The target is a single-stranded DNA-binding protein from Hyphomicrobiales.

Here is its sequence: MFHASVYGRIGQDPVQRTSAAGNTWATASIACDIASEGGPPLWLSIVAFGKIAELLLRHDKGDLLSISGKLQVNRWRDRDGNQREQLQIIADTVISARTVRPAGGRKRQQPREEQQLNLA

And here is our starting minibinder: GIYYPDKLDMTVTMRDSNGELKELDLELERFDTNYPDGPPSYMEAFEFDGKLYFINAYLDDGEYKYNITRVQ

A model of the two together, with the target as the first chain:
């Protein structure tokens, strides 16, 4: 098992999901600055469950946070035959200004349904 | 644009605590990534044998592949 910790900015508002058994989970993305010279960020997918998902869901696009968890690497081949990699963390820890102070949670709670309405 | 379904149906095989193989039918939810021009991922959380799992499926050279991780 590969466990990793990263620090970066959320790329889009986290998305809440509920499993068929009623478990709350959430997905998001994080952009991490990995170069001192201003190269492109390293993008990682974040998946969180239960209370960790609730903490993640209190964040908005652009928020800074630290994520720790199990790292997975998904290798895939695009239509041109190029090898690509997708990095994913199944989070067990989320740390930010919002997770240290519980009262911060009401600042930016958004419903998820608006994404579908934008397509109509 | 390229069309991708909103959900992906998969049948997976899981081994229970007795060592027996069981098949599960799962419906995975679409999740678009921030990576440029890649196909979406398909993900779901599910319980099996009293434990919580996470499945992630991705399109690799025209074929869906997946991994399953125990969450707890």

Every structure and binding verdict that follows is a computed prediction, with no experiment behind it.

## Candidate 1: N34P

The N34P form of the binder is predicted to grip the target more tightly. In this binder loop, asparagine hydrogen-bonds to the target's Q12 and S29. Proline gives up those bonds, stays against S29 and also meets the target's W43. A nonpolar ring beside a tryptophan plausibly offers more than exposed hydrogen bonds do, and it may steady the loop too. This becomes our working design.

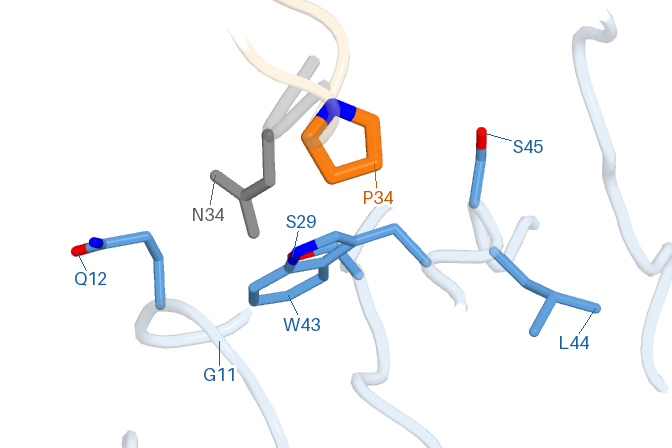
N34P near target Q12, S29 and W43, with the old side chain in gray, the new one in orange and target residues in blue. Each close-up shows one of several predicted models, with close polar atoms joined by dashes; only those that persist from model to model count as bonds in the text.

## Candidate 2: Y35F

After Y35F, predicted binding is reduced. The tyrosine, next along the same loop, only grazes the target's W43, R84, E85 and Q86. Phenylalanine settles against target W43, L44 and Q86, while binder I2 loses target R79. So closer local packing is not enough, perhaps because the hydroxyl suits these partly polar surroundings. We keep tyrosine.

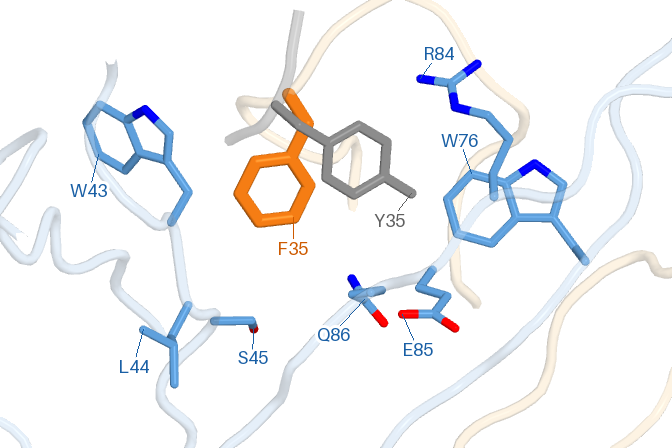
Y35F among target residues including W43, L44, R84 and Q86.

## Candidate 3: A45S

When A45S is introduced, the modelled complex is weaker. Alanine, in the binder's third strand, rests against the target's W25 and F49, and serine keeps only F49. Elsewhere, binder Y35 and Y58 gain contacts while I2 and E47 lose theirs. The likely trouble is a hydroxyl in an aromatic patch, where it gets little in return for shedding water. Alanine stays.

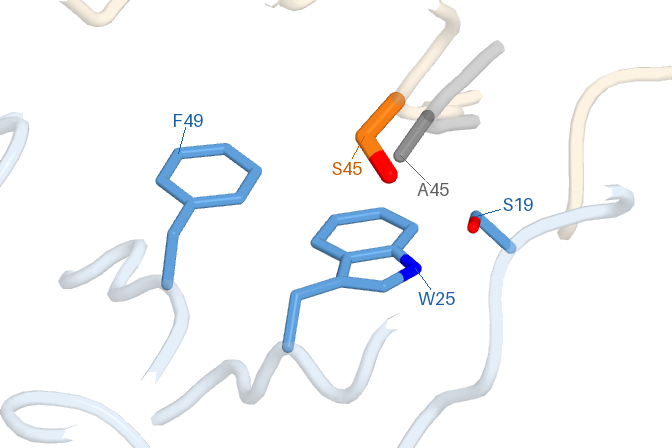
A45S beside the target's S19, W25 and F49.

## Candidate 4: N67D

For N67D, the computed change in binding is a decrease. Asparagine in the binder's fifth strand hydrogen-bonds to the target's N74, whereas aspartate hardly engages it. The shapes are nearly identical, but aspartate carries a charge and its side chain cannot donate a hydrogen bond. That suggests the neutral amide matters, and we retain it.

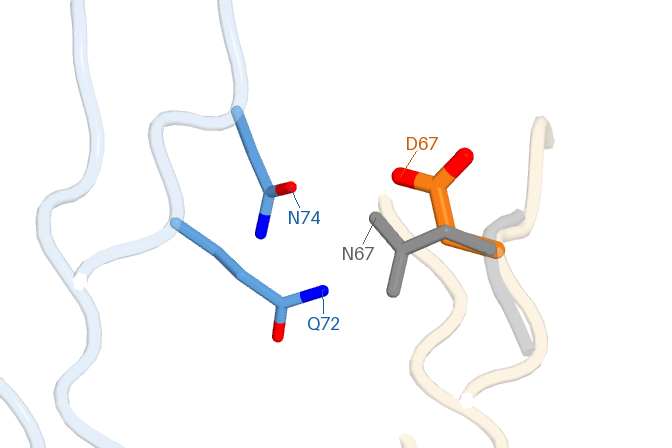
N67D with target Q72 and N74.

## Candidate 5: I2F

Looking at I2F, the predicted verdict on binding is neutral. Isoleucine, in a loop at the start of the binder, leans on the target's R79. Phenylalanine finds no lasting partner, although binder D61 picks up packing against target R77. Either the R79 contact is worth little or the gain offsets it. The working design keeps isoleucine.

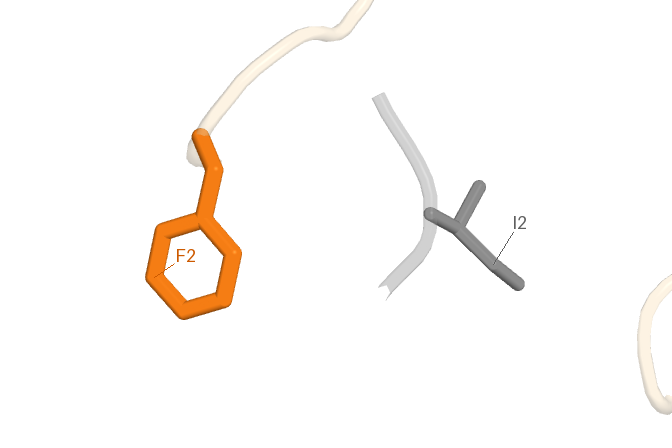
I2F, with the old binder overlaid on the new pose and no target residue near enough to draw.

## Candidate 6: N67L

Next we model N67L, and it appears to impair binding severely. Leucine cannot make the asparagine's hydrogen bond to target N74, and the prediction yields no reliable placement from which to read new contacts. Both a charged and a greasy replacement of similar size have now done worse, which points again to the amide's hydrogen bonding. Binder N67 remains.

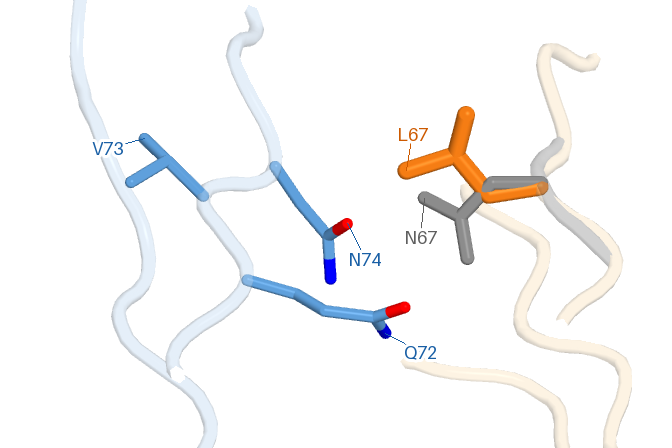
N67L alongside the target's Q72, V73 and N74.

## Candidate 7: N56M

The N56M binder is expected to hold the target less tightly. This asparagine, in the fourth strand, hydrogen-bonds to the target's Q86. Methionine is longer and has no amide, so losing a polar partner is a reasonable explanation. Its modelled position is too uncertain to tell us more, and we set the mutation aside.

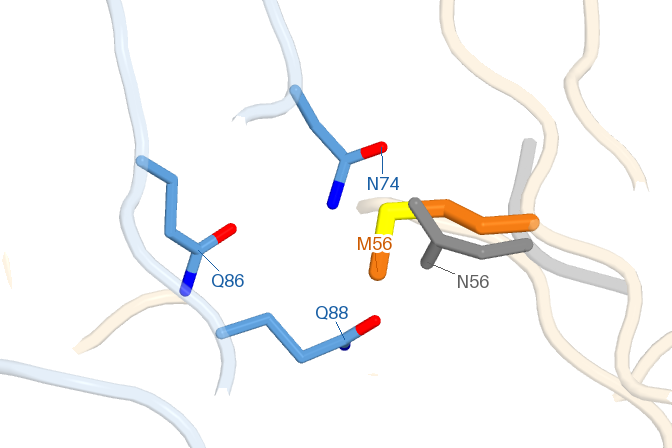
N56M near target N74, Q86 and Q88.

## Candidate 8: Y58S

Binding after Y58S is predicted to fall. Tyrosine reaches from the binder's fourth strand to lie against the target's N74 and W76. Serine only brushes target N74, R75 and Q86, and no longer meets W76. It is probably too short to supply the packing surface this site needs. We stay with tyrosine.

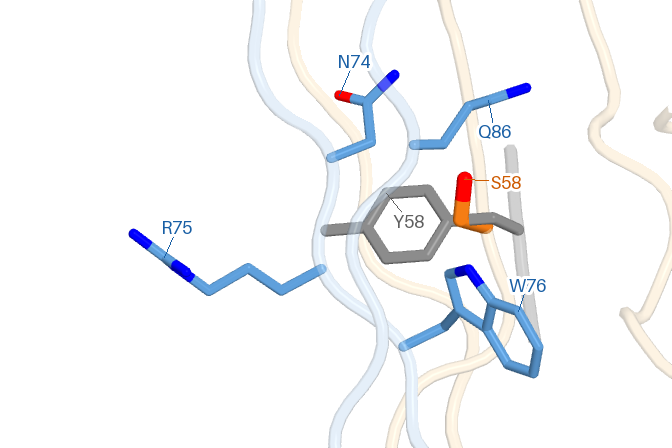
Y58S with the target's N74, R75, W76 and Q86.

## Candidate 9: S41N

With S41N introduced, the computed complex is tighter. Both residues hydrogen-bond from the binder's third strand to the target's Q86, so look at the neighbours. Binder Y35 now packs against Q86 and bonds to the backbone of target L87, and binder D61 rests on target R77. The longer amide may preserve its bond while letting nearby loops seat better. S41N joins N34P in the working design.

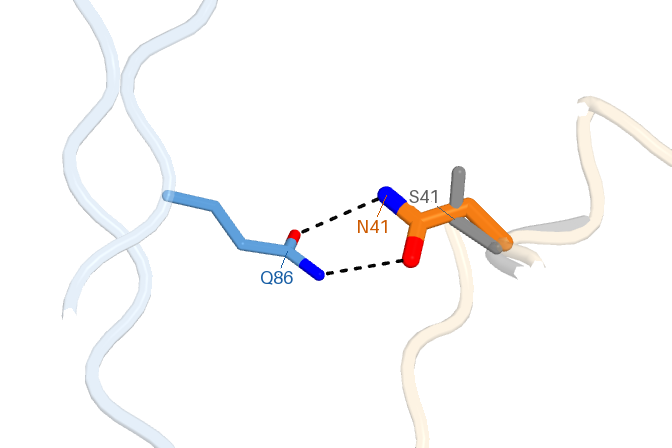
S41N and the target's Q86.

## Candidate 10: E47D

The predicted change in binding for E47D is essentially none. Glutamate in the binder's third strand touches A21 in a target loop. Aspartate keeps the charge but is a carbon shorter, and merely skims the target's S19, A21 and N23. That small packing contact seems to contribute little. We leave glutamate in place.

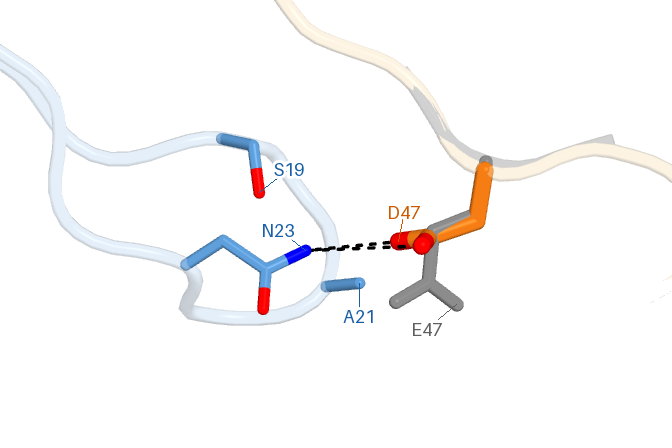
E47D beside target S19, A21 and N23.

## Candidate 11: G38A

For G38A, the modelled binding verdict is favorable. Glycine in this binder loop scarcely reaches the target's W76, while alanine's methyl group sits against it. Binder N56 also gains a hydrogen bond to target Q88. Covering more of the tryptophan probably helps, as may replacing a very flexible residue. We carry G38A forward with N34P and S41N.

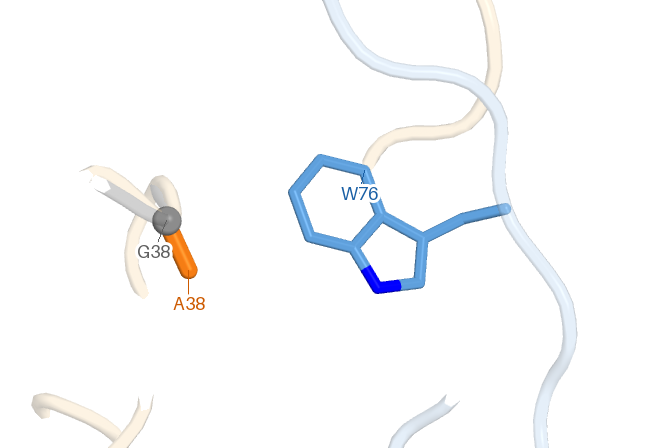
G38A next to the target's W76.

## Candidate 12: L59D

Here the mutation is L59D, and in the model it greatly impairs binding. Leucine and aspartate alike, in the binder's fourth strand, make only glancing contact with target W76. Farther away, binder R30 and N56 lose hydrogen bonds to target R17 and Q88, binder F31 shifts partners, and binder T69 gains a bond to target Q72. The local contacts do not explain so large a drop. Aspartate is a poor strand former and might unsettle the binder itself. Leucine stays.

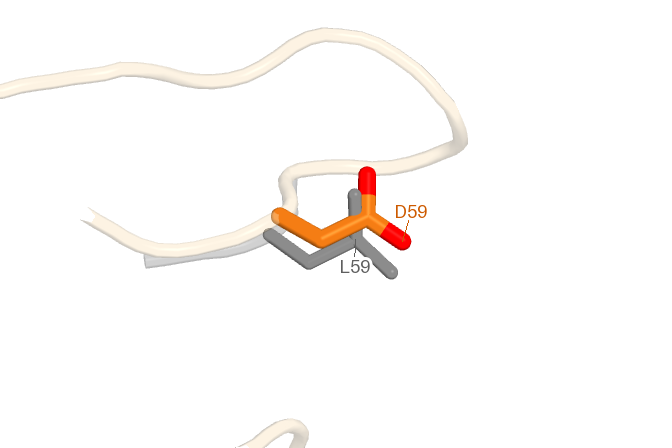
L59D, with no target residue close enough to show.

## Candidate 13: F54L

The F54L form has a weaker predicted grip. From the binder's fourth strand, phenylalanine spans the target's W25, V47, F49, Q88 and I90. Leucine keeps the hydrophobic partners but misses Q88. Among other rearrangements, binder N56 loses its bond to Q88, while binder T69 gains one to target Q72. The broad ring seems to fill this patch better than a smaller, branched chain, so we keep it.

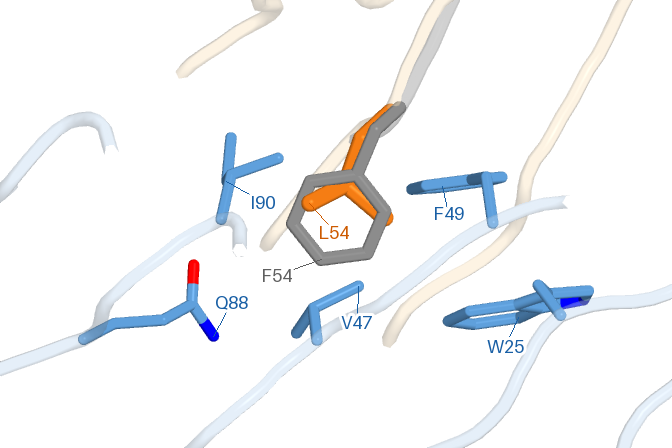
F54L among target W25, V47, F49, Q88 and I90.

## Candidate 14: F31D

After F31D, computed binding is about the same. Phenylalanine in the binder's second strand lies against the target's T27 and S45. Aspartate instead forms a salt bridge with target R17 and a hydrogen bond to T27, while binder L52 loses target N23. This looks like an even trade of packing for polar interactions. The mutation is not adopted.

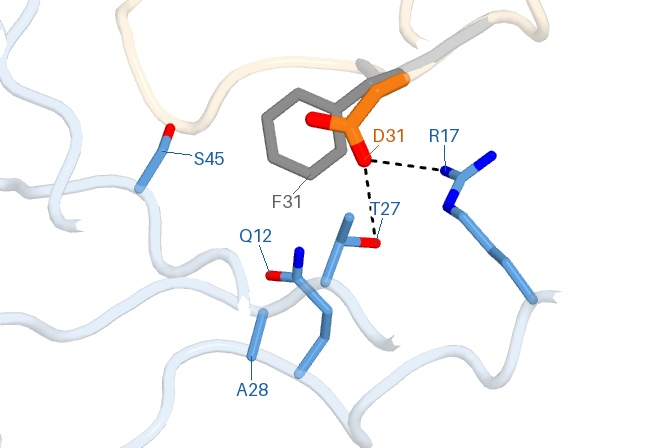
F31D with target residues including R17, T27 and S45.

## Candidate 15: D61G

When D61G goes in, the complex is predicted to be about as tight as before. This binder loop residue makes a backbone-to-backbone hydrogen bond with the target's R77, and glycine preserves it. Packing against R77 disappears, as do the contacts of binder F54 with target I90 and binder N56 with target Q88. The main chain presumably does the useful work at this position. We continue with aspartate.

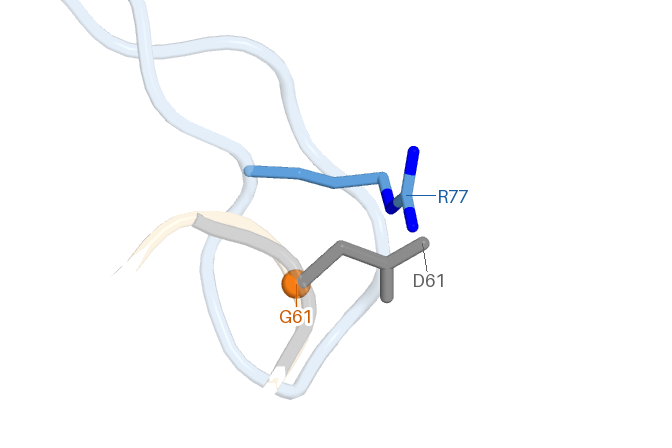
D61G beside the target's R77.

## Candidate 16: E44P

For E44P, the expected change in binding is a large decrease. Glutamate in the binder's third strand has only a faint touch on target S19 and W25, and the proline version cannot be placed with confidence. Proline lacks the backbone NH used in strand pairing and restricts the chain's shape, so it may distort the strand that presents binder M43 and A45. Glutamate remains.

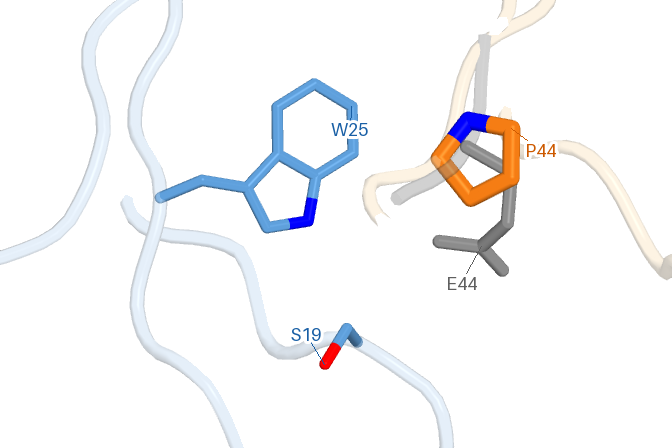
E44P near target S19 and W25.

## Candidate 17: Y58K

Turning to Y58K, the computed binding verdict is neutral. Tyrosine lies on the target's N74 and W76, and lysine on W76 and Q86. Elsewhere, the changes include a new salt bridge from binder E29 to target R17 and the loss of binder R30's bond to that arginine. Remember that serine fell short here. Lysine's long carbon chain apparently can stand in for the ring, suggesting that reaching W76 matters more than being aromatic. The working design keeps tyrosine.

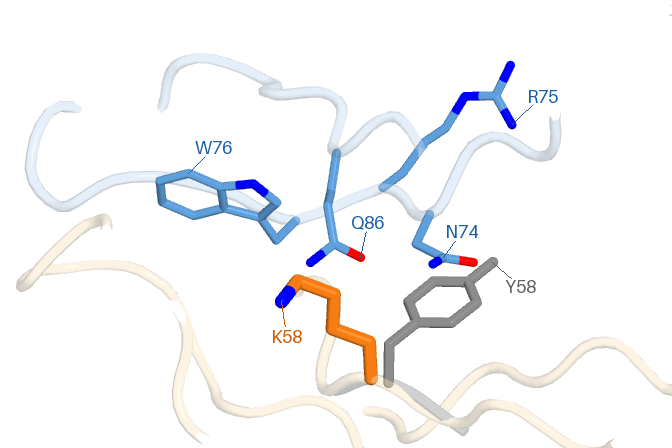
Y58K with target N74, R75, W76 and Q86.

## Candidate 18: R30Y

What we model here is R30Y, and it appears to weaken binding sharply. In the binder's second strand, either residue hydrogen-bonds through its backbone to the target's R17. The losses lie elsewhere: binder L52 with target N23, binder N56 with target Q88, and binder N67 with target Q72. Nothing at the mutated site accounts for the drop, though the binder's shape or seating may have shifted. We keep arginine.

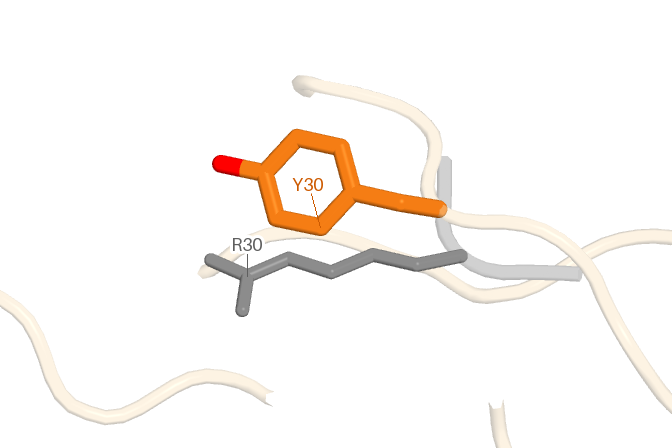
R30Y, with no target residue within drawing range.

## The resulting design

The best design carries N34P, S41N and G38A. Its predicted binding is far better than that of the starting design, and its interface is modelled with confidence.

Here is its sequence: GIYYPDKLDMTVTMRDSNGELKELDLELERFDTPYPDAPPNYMEAFEFDGKLYFINAYLDDGEYKYNITRVQ

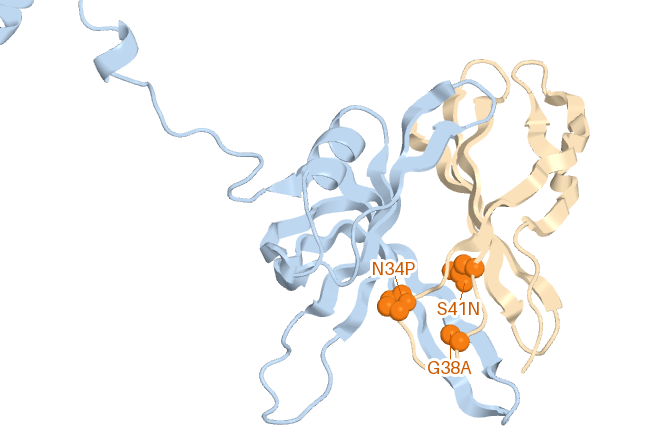
The whole final complex, with the target in pale blue, the binder in pale orange and side chains that differ from the start as orange spheres.

So what does this target want from a binder? At the hydrophobic patch formed by its W25, V47, F49 and I90, the predictions favor a broad aromatic ring at binder position 54 and a small nonpolar residue at 45, with binder M43 and V71 packing alongside. Around target W76, they favor alanine over glycine at binder position 38, and a side chain with reach, tyrosine or lysine, at 58. Near target W43, they prefer proline at binder position 34 and tyrosine at 35.

The target's amides N74, Q86 and Q88 are best matched, among the variants tried, by binder asparagines at 67, 41 and 56, respectively. Binder positions 2, 31, 47 and 61 each tolerate the replacement tested, without predicted gain.

The predictions argue against swapping binder N56 or N67 for a hydrophobic residue, putting aspartate at 67, adding a hydroxyl at 45, or shortening the reach of 54 and 58. They also favor leaving the binder's strand residues R30, E44 and L59 alone. Those side chains hardly meet the target, yet tyrosine, proline and aspartate, respectively, bring large predicted losses, possibly by disturbing the strands that hold the interface in place.